A minibinder against a folate pathway pyrophosphokinase

A tryptophan near the C-terminus was the landmark of this site, which also took in an exposed helix and the strand following it. The target was 2-amino-4-hydroxy-6-hydroxymethyldihydropteridine pyrophosphokinase from a Deltaproteobacteria bacterium, and the binder was a helical protein of 63 residues.

Target sequence: MEEVFIGFGSNLQDPKARLGEALSWLLALDSVSLVALSSLYRSEPVGLEDQPWFFNGVAWVRSELGARQILGSLQEIENRMGRVRRVPMGPRIIDLDLLLVGQRVIQEHGLQVPHPRMHLRRFVLEPMAEICPWVSHPVLGKTAKELLLELQDTKAVEMVGPWGVPGC

Starting binder: GKSYAEELKERVEEFKGRVEIVVKKMERKGTSKELQLQAVEIMFNAFAKETADFYEEVKKRIE

The predicted pose of the binder on its target:
């Protein structure tokens, strides 16, 4: 049984609704149980200018699956939801990132845990520190809170409320 | 091809299945009632948006 942290992001086609849809599929996996869910955040895009802002969140789940199996399940959800990435760092209907799997360190083809850029991203560290400020990055030996305090990323990240708020 | 009534039925049944799995699992794992309600609310709000999108698709087919 591993403590697993998963990042959620979307900036296309009603992104708040896409995050809720992705969460719905994730939680329906028999091997996954929800421990905590961050607030919903809004963030400036990284890379291409003129993209809409992203909405982001982090889910803390428990799972019996290995990291490769979890990643495979996340990729299946992305495919089901019609992930579109025509250019690097471009707009996405949904992006699901495997951030941490317990204290494992894995570097295999197509699988890196901890996520190689999580410590550089305010839109990951803000929600992660919200729900589990003490979780340790096993390579850097620092907690999510410590990483957030040291972070040099200047992109704006704003808490906007709970997930799945109707678009009225 | 499928009728839009058949498509809607499939969407509802699939969503019902997801809710059943999630609720049963959260009860089995002892998830707090507050977190259970939050998760279910997110799922229903997402399904409402999916249904509204489907309605717009049906409307375009009629037009």
């Amino acid at each position: 049984m591993e403590e697993v942290f998963i990042g959620f992001g979307s900036n296309l086609q009603d992104p708040k609704a896409r995050l809720g849809e992705a969460l719905s599929w994730l939680l329906a996996l028999d091997s996954v149980s929800l421990v905590a869910l961050s607030s919903l955040y809004r963030s400036e895009p990284v890379g291409l200018e003129d993209q809409p802002w992203f909405f982001n969140g982090v889910a803390w789940v428990r799972s019996e699956l290995g990291a490769r199996q979890i990643l495979g399940s996340l990729q299946e959800i992305e495919n089901r939801m019609g992930r579109v990435r025509r250019v690097p760092m471009g707009p996405r209907i949904i992006d699901l990132d495997l951030l941490l799997v317990g204290q494992r360190v894995i570097q295999e083809h197509g699988l890196q845990v901890p996520h190689p850029r999580m410590h550089l991203r305010r839109f990951v560290l803000e929600p992660m520190a919200e729900i589990c400020p003490w979780v340790s990055h096993p390579v850097l030996g620092k907690t999510a809170k410590e990483l957030l305090l040291e972070l040099q990323d200047t992109k704006a990240v704003e808490m906007v409320g709970p997930w799945g708020v109707p678009g009225c | 091809g499928k009728s839009y009534a058949e498509e809607l039925k499939e969407r509802v049944e699939e969503f019902k299945g997801r809710v059943e799995i999630v609720v049963k699992k959260m009860e089995r794992k002892g998830t707090s009632k507050e977190l259970q309600l939050q998760a279910v609310e997110i799922m229903f709000n997402a399904f409402a948006k999916e249904t509204a999108d489907f309605y717009e698709e049906v409307k375009k087919r009629i037009e």

Every structure and effect on binding described here was a computed estimate, presumably sensible but never measured.

At the start, the binder's first helix laid Arg18 and Val22 against the target helix, while its Lys25 hydrogen-bonded to the backbone of target Leu27, Leu29 and Val32. From the second helix, binder Leu35 met the strand and Ile42 reached the landmark, target Trp163. Each mutant was built from the best design so far and compared with it.

1. Lys29→Ala, Leu35→Glu and Glu50→Met together gave a far poorer predicted binder, with no reliable placement on the target. Binder Lys29 had rested on target Ser33, Leu35 on target Leu34 and Val35, and Glu50 on target Glu21. Putting a carboxylate against the hydrophobic strand was a plausible cause, but the substitutions could not be judged separately.

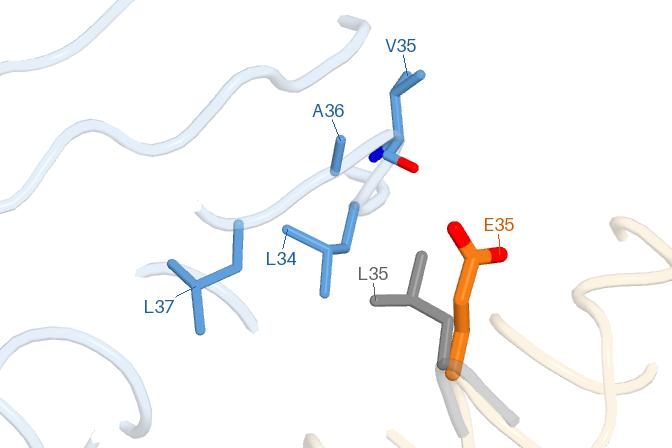
Leu35→Glu beside target Leu34, Val35, Ala36 and Leu37, with the old side chain gray, the new one orange and target residues blue. Only one of the repeated predictions is pictured each time, with dashes for its possible hydrogen bonds; the text follows the consensus of the predictions, so the two can differ.

2. Ala46→Pro underperformed badly in silico. The alanine, in the binder's second helix, had sat against target Gly20 and Glu21, and the mutant found no convincing bound arrangement. Proline lacks the amide hydrogen that a helix uses for backbone bonding, so it may have distorted this closely fitted turn.

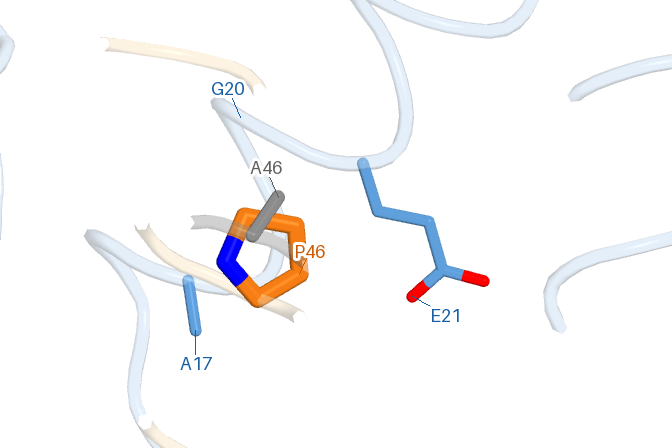
Ala46→Pro with target Ala17, Gly20 and Glu21.

3. The combination of Arg18→Ile, Lys29→Tyr and Lys49→Gln was far inferior by the score. Binder Arg18 had hydrogen-bonded to target Ser24 and lain across Trp25 and Ala28. Binder Lys29 had touched target Ser33, and binder Lys49 had formed a salt bridge with target Asp14. No trustworthy complex emerged, perhaps because several polar contacts and positive charges were removed at once.

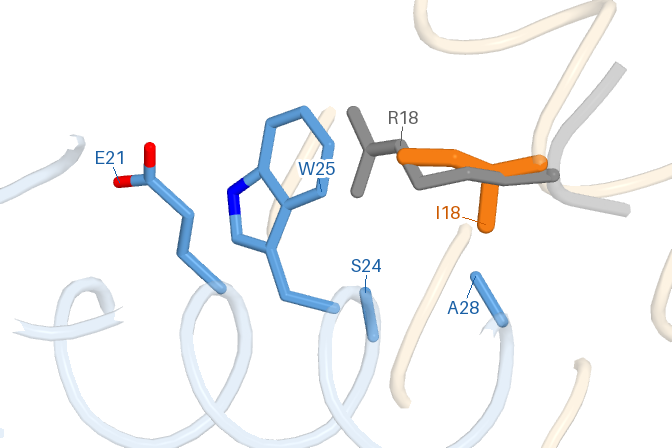
Arg18→Ile near target Glu21, Ser24, Trp25 and Ala28.

4. Ile42→Tyr made a much poorer predicted binder. In the middle of the binder's second helix, the isoleucine had nestled among target Gly20, Leu23 and Trp163. With tyrosine, the binder's position became uncertain, suggesting that this hydrophobic spot had little room for a long ring with a polar tip.

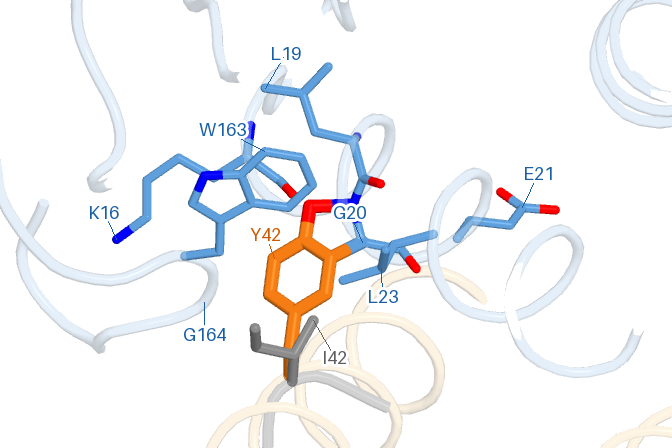
Ile42→Tyr among target residues including Gly20, Leu23 and Trp163.

5. With Leu35→Ile, the design underperformed in silico. Leucine had covered target Leu34 and Val35, whereas isoleucine reached only Leu34. Binder Gln38 gained contact with target Leu37, but binder Ala46 lost target Gly20. The two side chains are isomers, so shape probably mattered: leucine branches farther from the backbone and seemed to span the strand better.

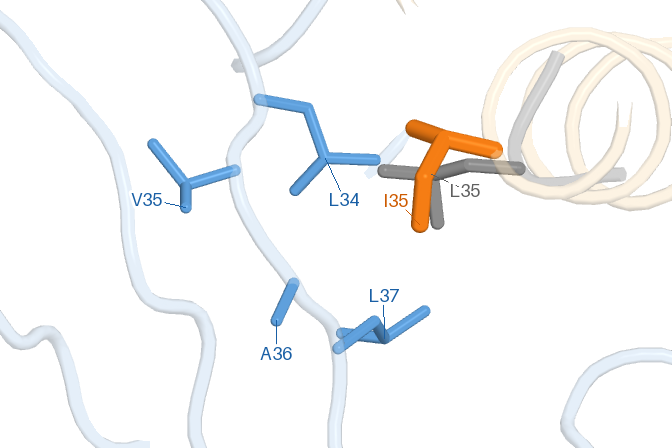
Leu35→Ile against target Leu34, Val35, Ala36 and Leu37.

6. Ala39→Asp was inferior by the score. This second-helix alanine had only grazed target Leu27 and Leu34. In the mutant the binder sat differently, and the aspartate brushed target Leu37 instead. A charge was probably unwelcome beside those leucines, even at a position that had made little contact.

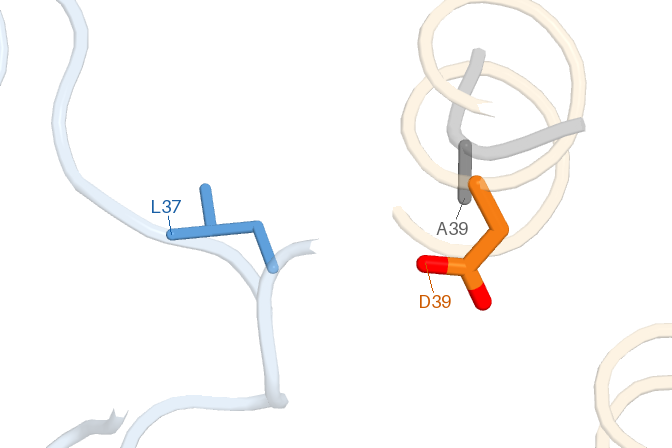
Ala39→Asp near target Leu37, with the old binder superimposed on the new pose.

7. Glu50→Arg outperformed the starting design in silico. The glutamate, in the binder's third helix, had pressed against target Glu21, bringing two negative charges together. Arginine kept the contact and made it a salt bridge, which apparently outweighed its nearness to the positive target Arg18. This mutant became the best design so far.

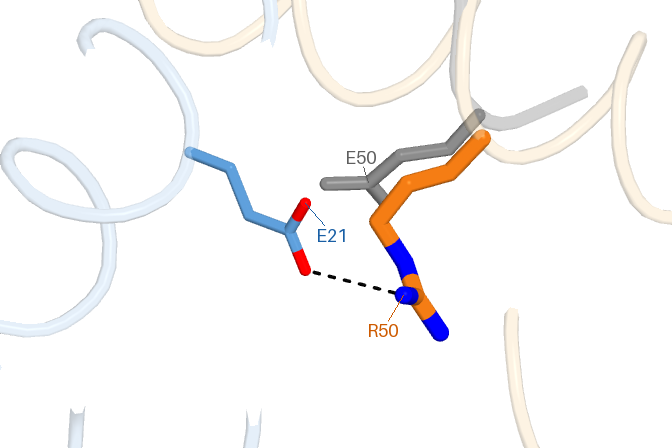
Glu50→Arg beside target Glu21.

8. Adding Glu41→Arg produced a better predicted binder. The second-helix glutamate had made no lasting contact, while arginine reached target Gly164. Binder Gln38 also settled on target Leu37 and hydrogen-bonded to the backbone of target Trp163. These gains may have offset binder Lys25 leaving target Ser33 and binder Asp53 approaching the like-charged target Asp14. Arg41 was carried forward with Arg50.

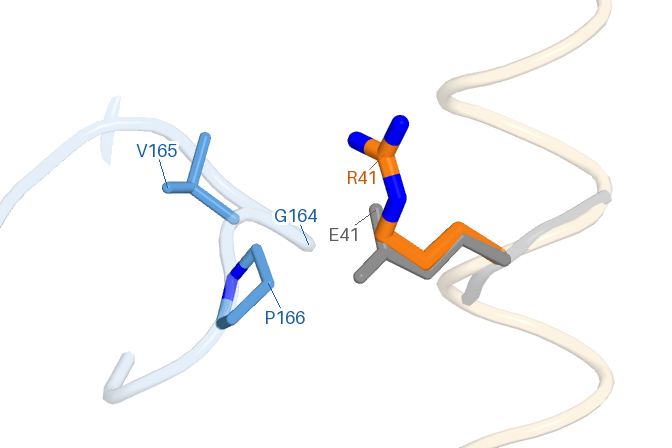
Glu41→Arg with target Gly164, Val165 and Pro166.

9. Gln38→Glu underperformed the best design so far by a wide margin in silico. The hydrogen bond to the target Trp163 backbone disappeared, and contact with target Leu37 became marginal. Binder Arg41 and Ile42 both came away from target Gly164. Glutamate resembles glutamine in shape, but its charged side chain cannot donate a hydrogen bond, which likely explained the loss.

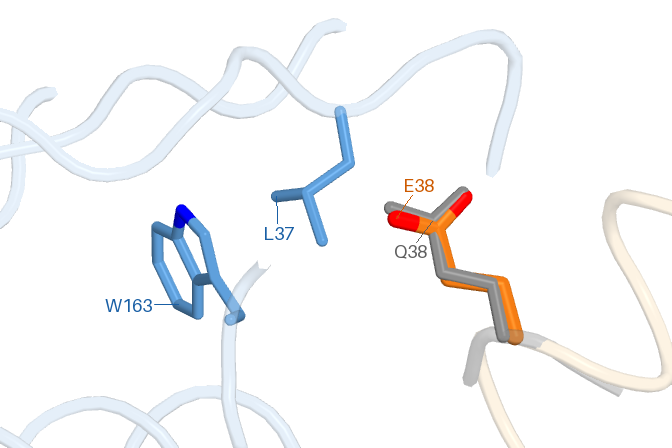
Gln38→Glu beside target Leu37 and Trp163.

10. Arg28→Lys left the score essentially unchanged. Neither side chain at this first-helix position engaged the target consistently, and both carried a positive charge, so the interface had little reason to respond. Arg28 was retained.

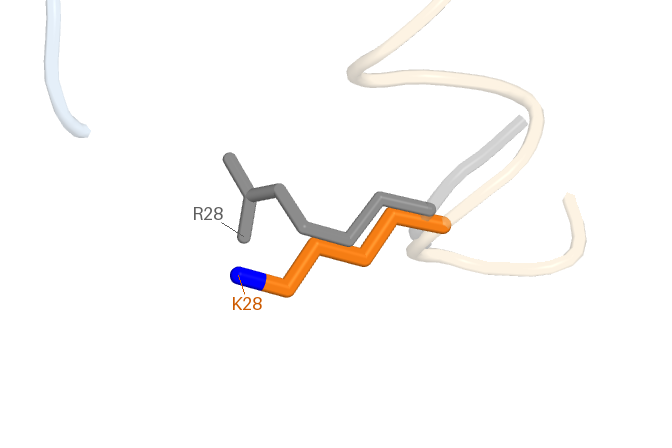
Arg28→Lys, with no target residue near enough to draw.

11. A mutant carrying Gln38→Glu, Asn45→Gln and Glu57→Lys was inferior by the score. Binder Glu38 again lacked the backbone hydrogen bond, only skimming target Leu37 and Pro162, and binder Arg41 and Ile42 again lost target Gly164. However, Arg41 now bonded to the target Trp163 backbone, and binder Gln45 reached target Cys168, where asparagine had merely grazed Gly164. Position 57 stayed out of the interface. The setback was smaller than with Gln38→Glu alone, possibly because the new contacts partly compensated.

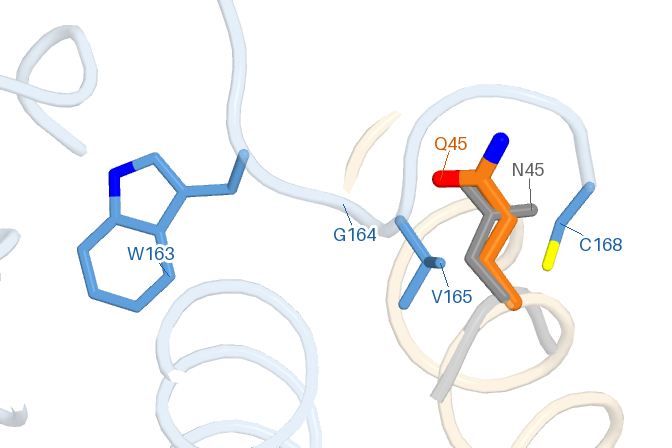
Asn45→Gln near target Trp163, Gly164, Val165 and Cys168.

12. Arg41→Leu yielded a poorer predicted binder. Arginine had lain against target Gly164, which leucine hardly reached. Since arginine had also outscored glutamate here, its length, its positive charge or both seemed to suit the target's C-terminal stretch.

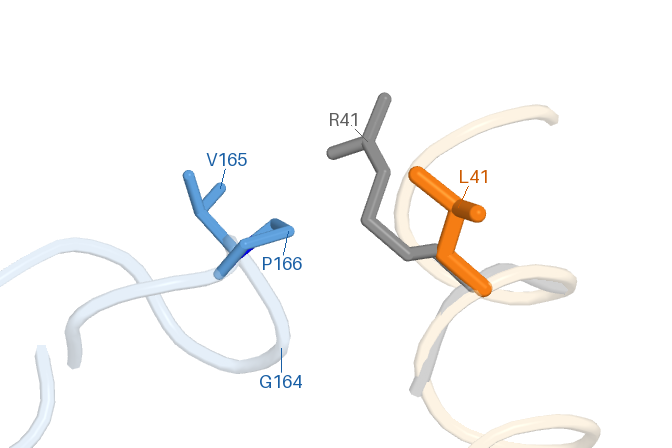
Arg41→Leu with target Gly164, Val165 and Pro166.

13. By the score, Val22→Leu was far inferior. The valine in the binder's first helix had fitted against target Leu27 and Ala28, and the mutant could not be placed with any certainty. Leucine is also hydrophobic but is one carbon larger, which may have been enough to wedge the helices apart.

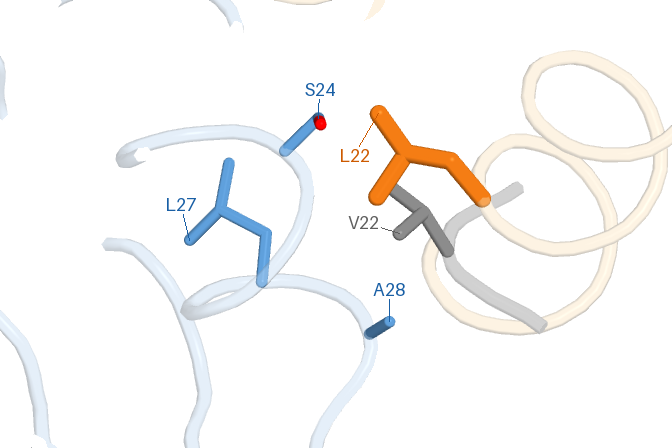
Val22→Leu facing target Ser24, Leu27 and Ala28.

14. Together, Phe44→Ala, Asn45→Gln and Ala48→Pro greatly outperformed the best design so far in silico. Binder Gln45 leaned on target Lys16, replacing asparagine's faint touch on Gly164. Position 44 in the second helix and position 48 in the following loop had no steady contact before or after. In the first helix, binder Arg11 gained a salt bridge to target Glu21, although it also neared target Arg18, and binder Phe15 met target Ser24. Binder Glu14, Ile21 and Arg41 lost target Trp25, Ala28 and Gly164, respectively. Removing a bulky ring and stiffening the loop may have reseated the helices, but no single substitution could be credited. All three were kept.

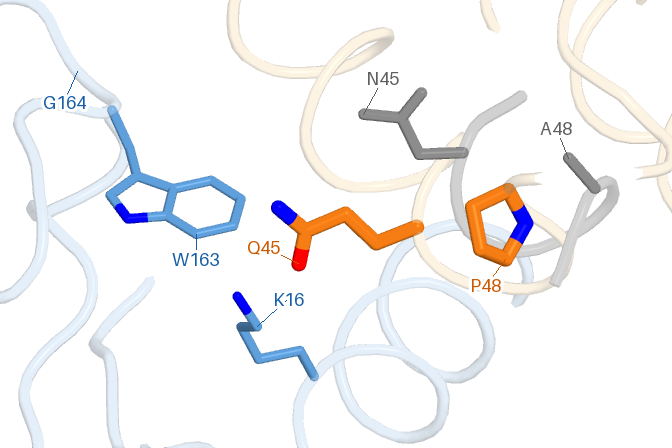
Asn45→Gln and Ala48→Pro with target Lys16, Trp163 and Gly164.

15. Ala46→Ile resulted in a far poorer predicted binder. Alanine had touched target Glu21, and isoleucine added target Gly20. Yet binder Arg11 lost its salt bridge to Glu21, and binder Phe15 left target Ser24. The bulkier side chain probably propped the surfaces apart, gaining a local contact at the expense of others.

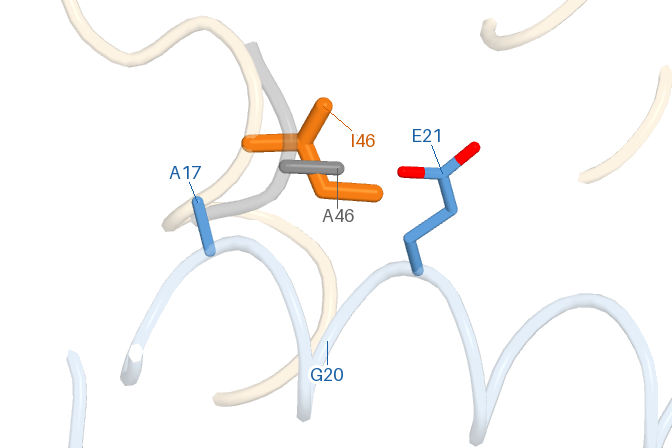
Ala46→Ile against target Ala17, Gly20 and Glu21.

16. Gly1→Gln performed about equally in silico. The binder's N-terminal residue made no persistent contact with the target in either form, and glycine stayed.

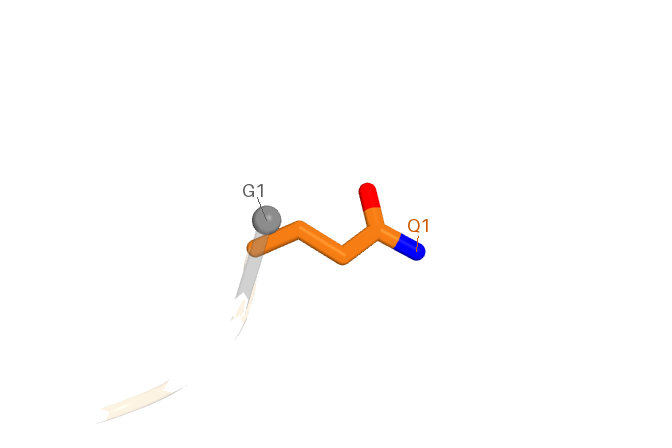
Gly1→Gln, with no target residue close enough to show.

The best design overall was mutant 14, a far better predicted binder than the start, with a confidently modelled interface. It carried Glu41→Arg, Phe44→Ala, Asn45→Gln, Ala48→Pro and Glu50→Arg.

Final binder: GKSYAEELKERVEEFKGRVEIVVKKMERKGTSKELQLQAVRIMAQAFPKRTADFYEEVKKRIE

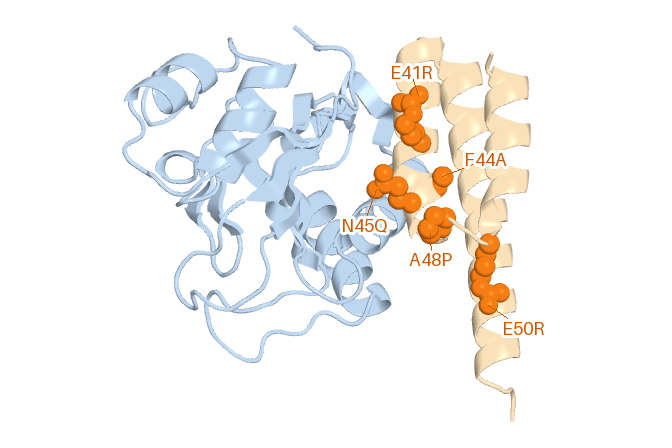
The final complex, with the target pale blue, the binder pale orange and side chains that differ from the start as orange spheres.

The predictions favored a closely fitted hydrophobic center: binder Val22 on target Leu27 and Ala28, Leu35 on the target strand from Leu34 to Ala36, and Ile42 on target Leu23 and Trp163. Binder position 46 did best as a small alanine against target Glu21. Binder Phe15 and Met43 added packing around target Ser24, although neither was varied.

Around that center, the predictions favored hydrogen-bond donors and positive charge. Binder Arg18 bonded to target Ser24, Lys25 to the target backbone, and Gln38, in the final model, to the backbone of target Ser38. Binder Lys29 and Gln45 rested on target Ser33 and Lys16. Target Glu21 was well served by an arginine partner, first Arg50 and finally Arg11. Arg41 and Arg50 each helped when introduced, though neither was among the final interface contacts.

The changes to avoid, by these predictions, were extra bulk at binder positions 22, 42 and 46, altered branching at 35, and acidic side chains at 38, 39 or beside target Glu21. Proline was disfavored at helical position 46 but accommodated in the loop at 48.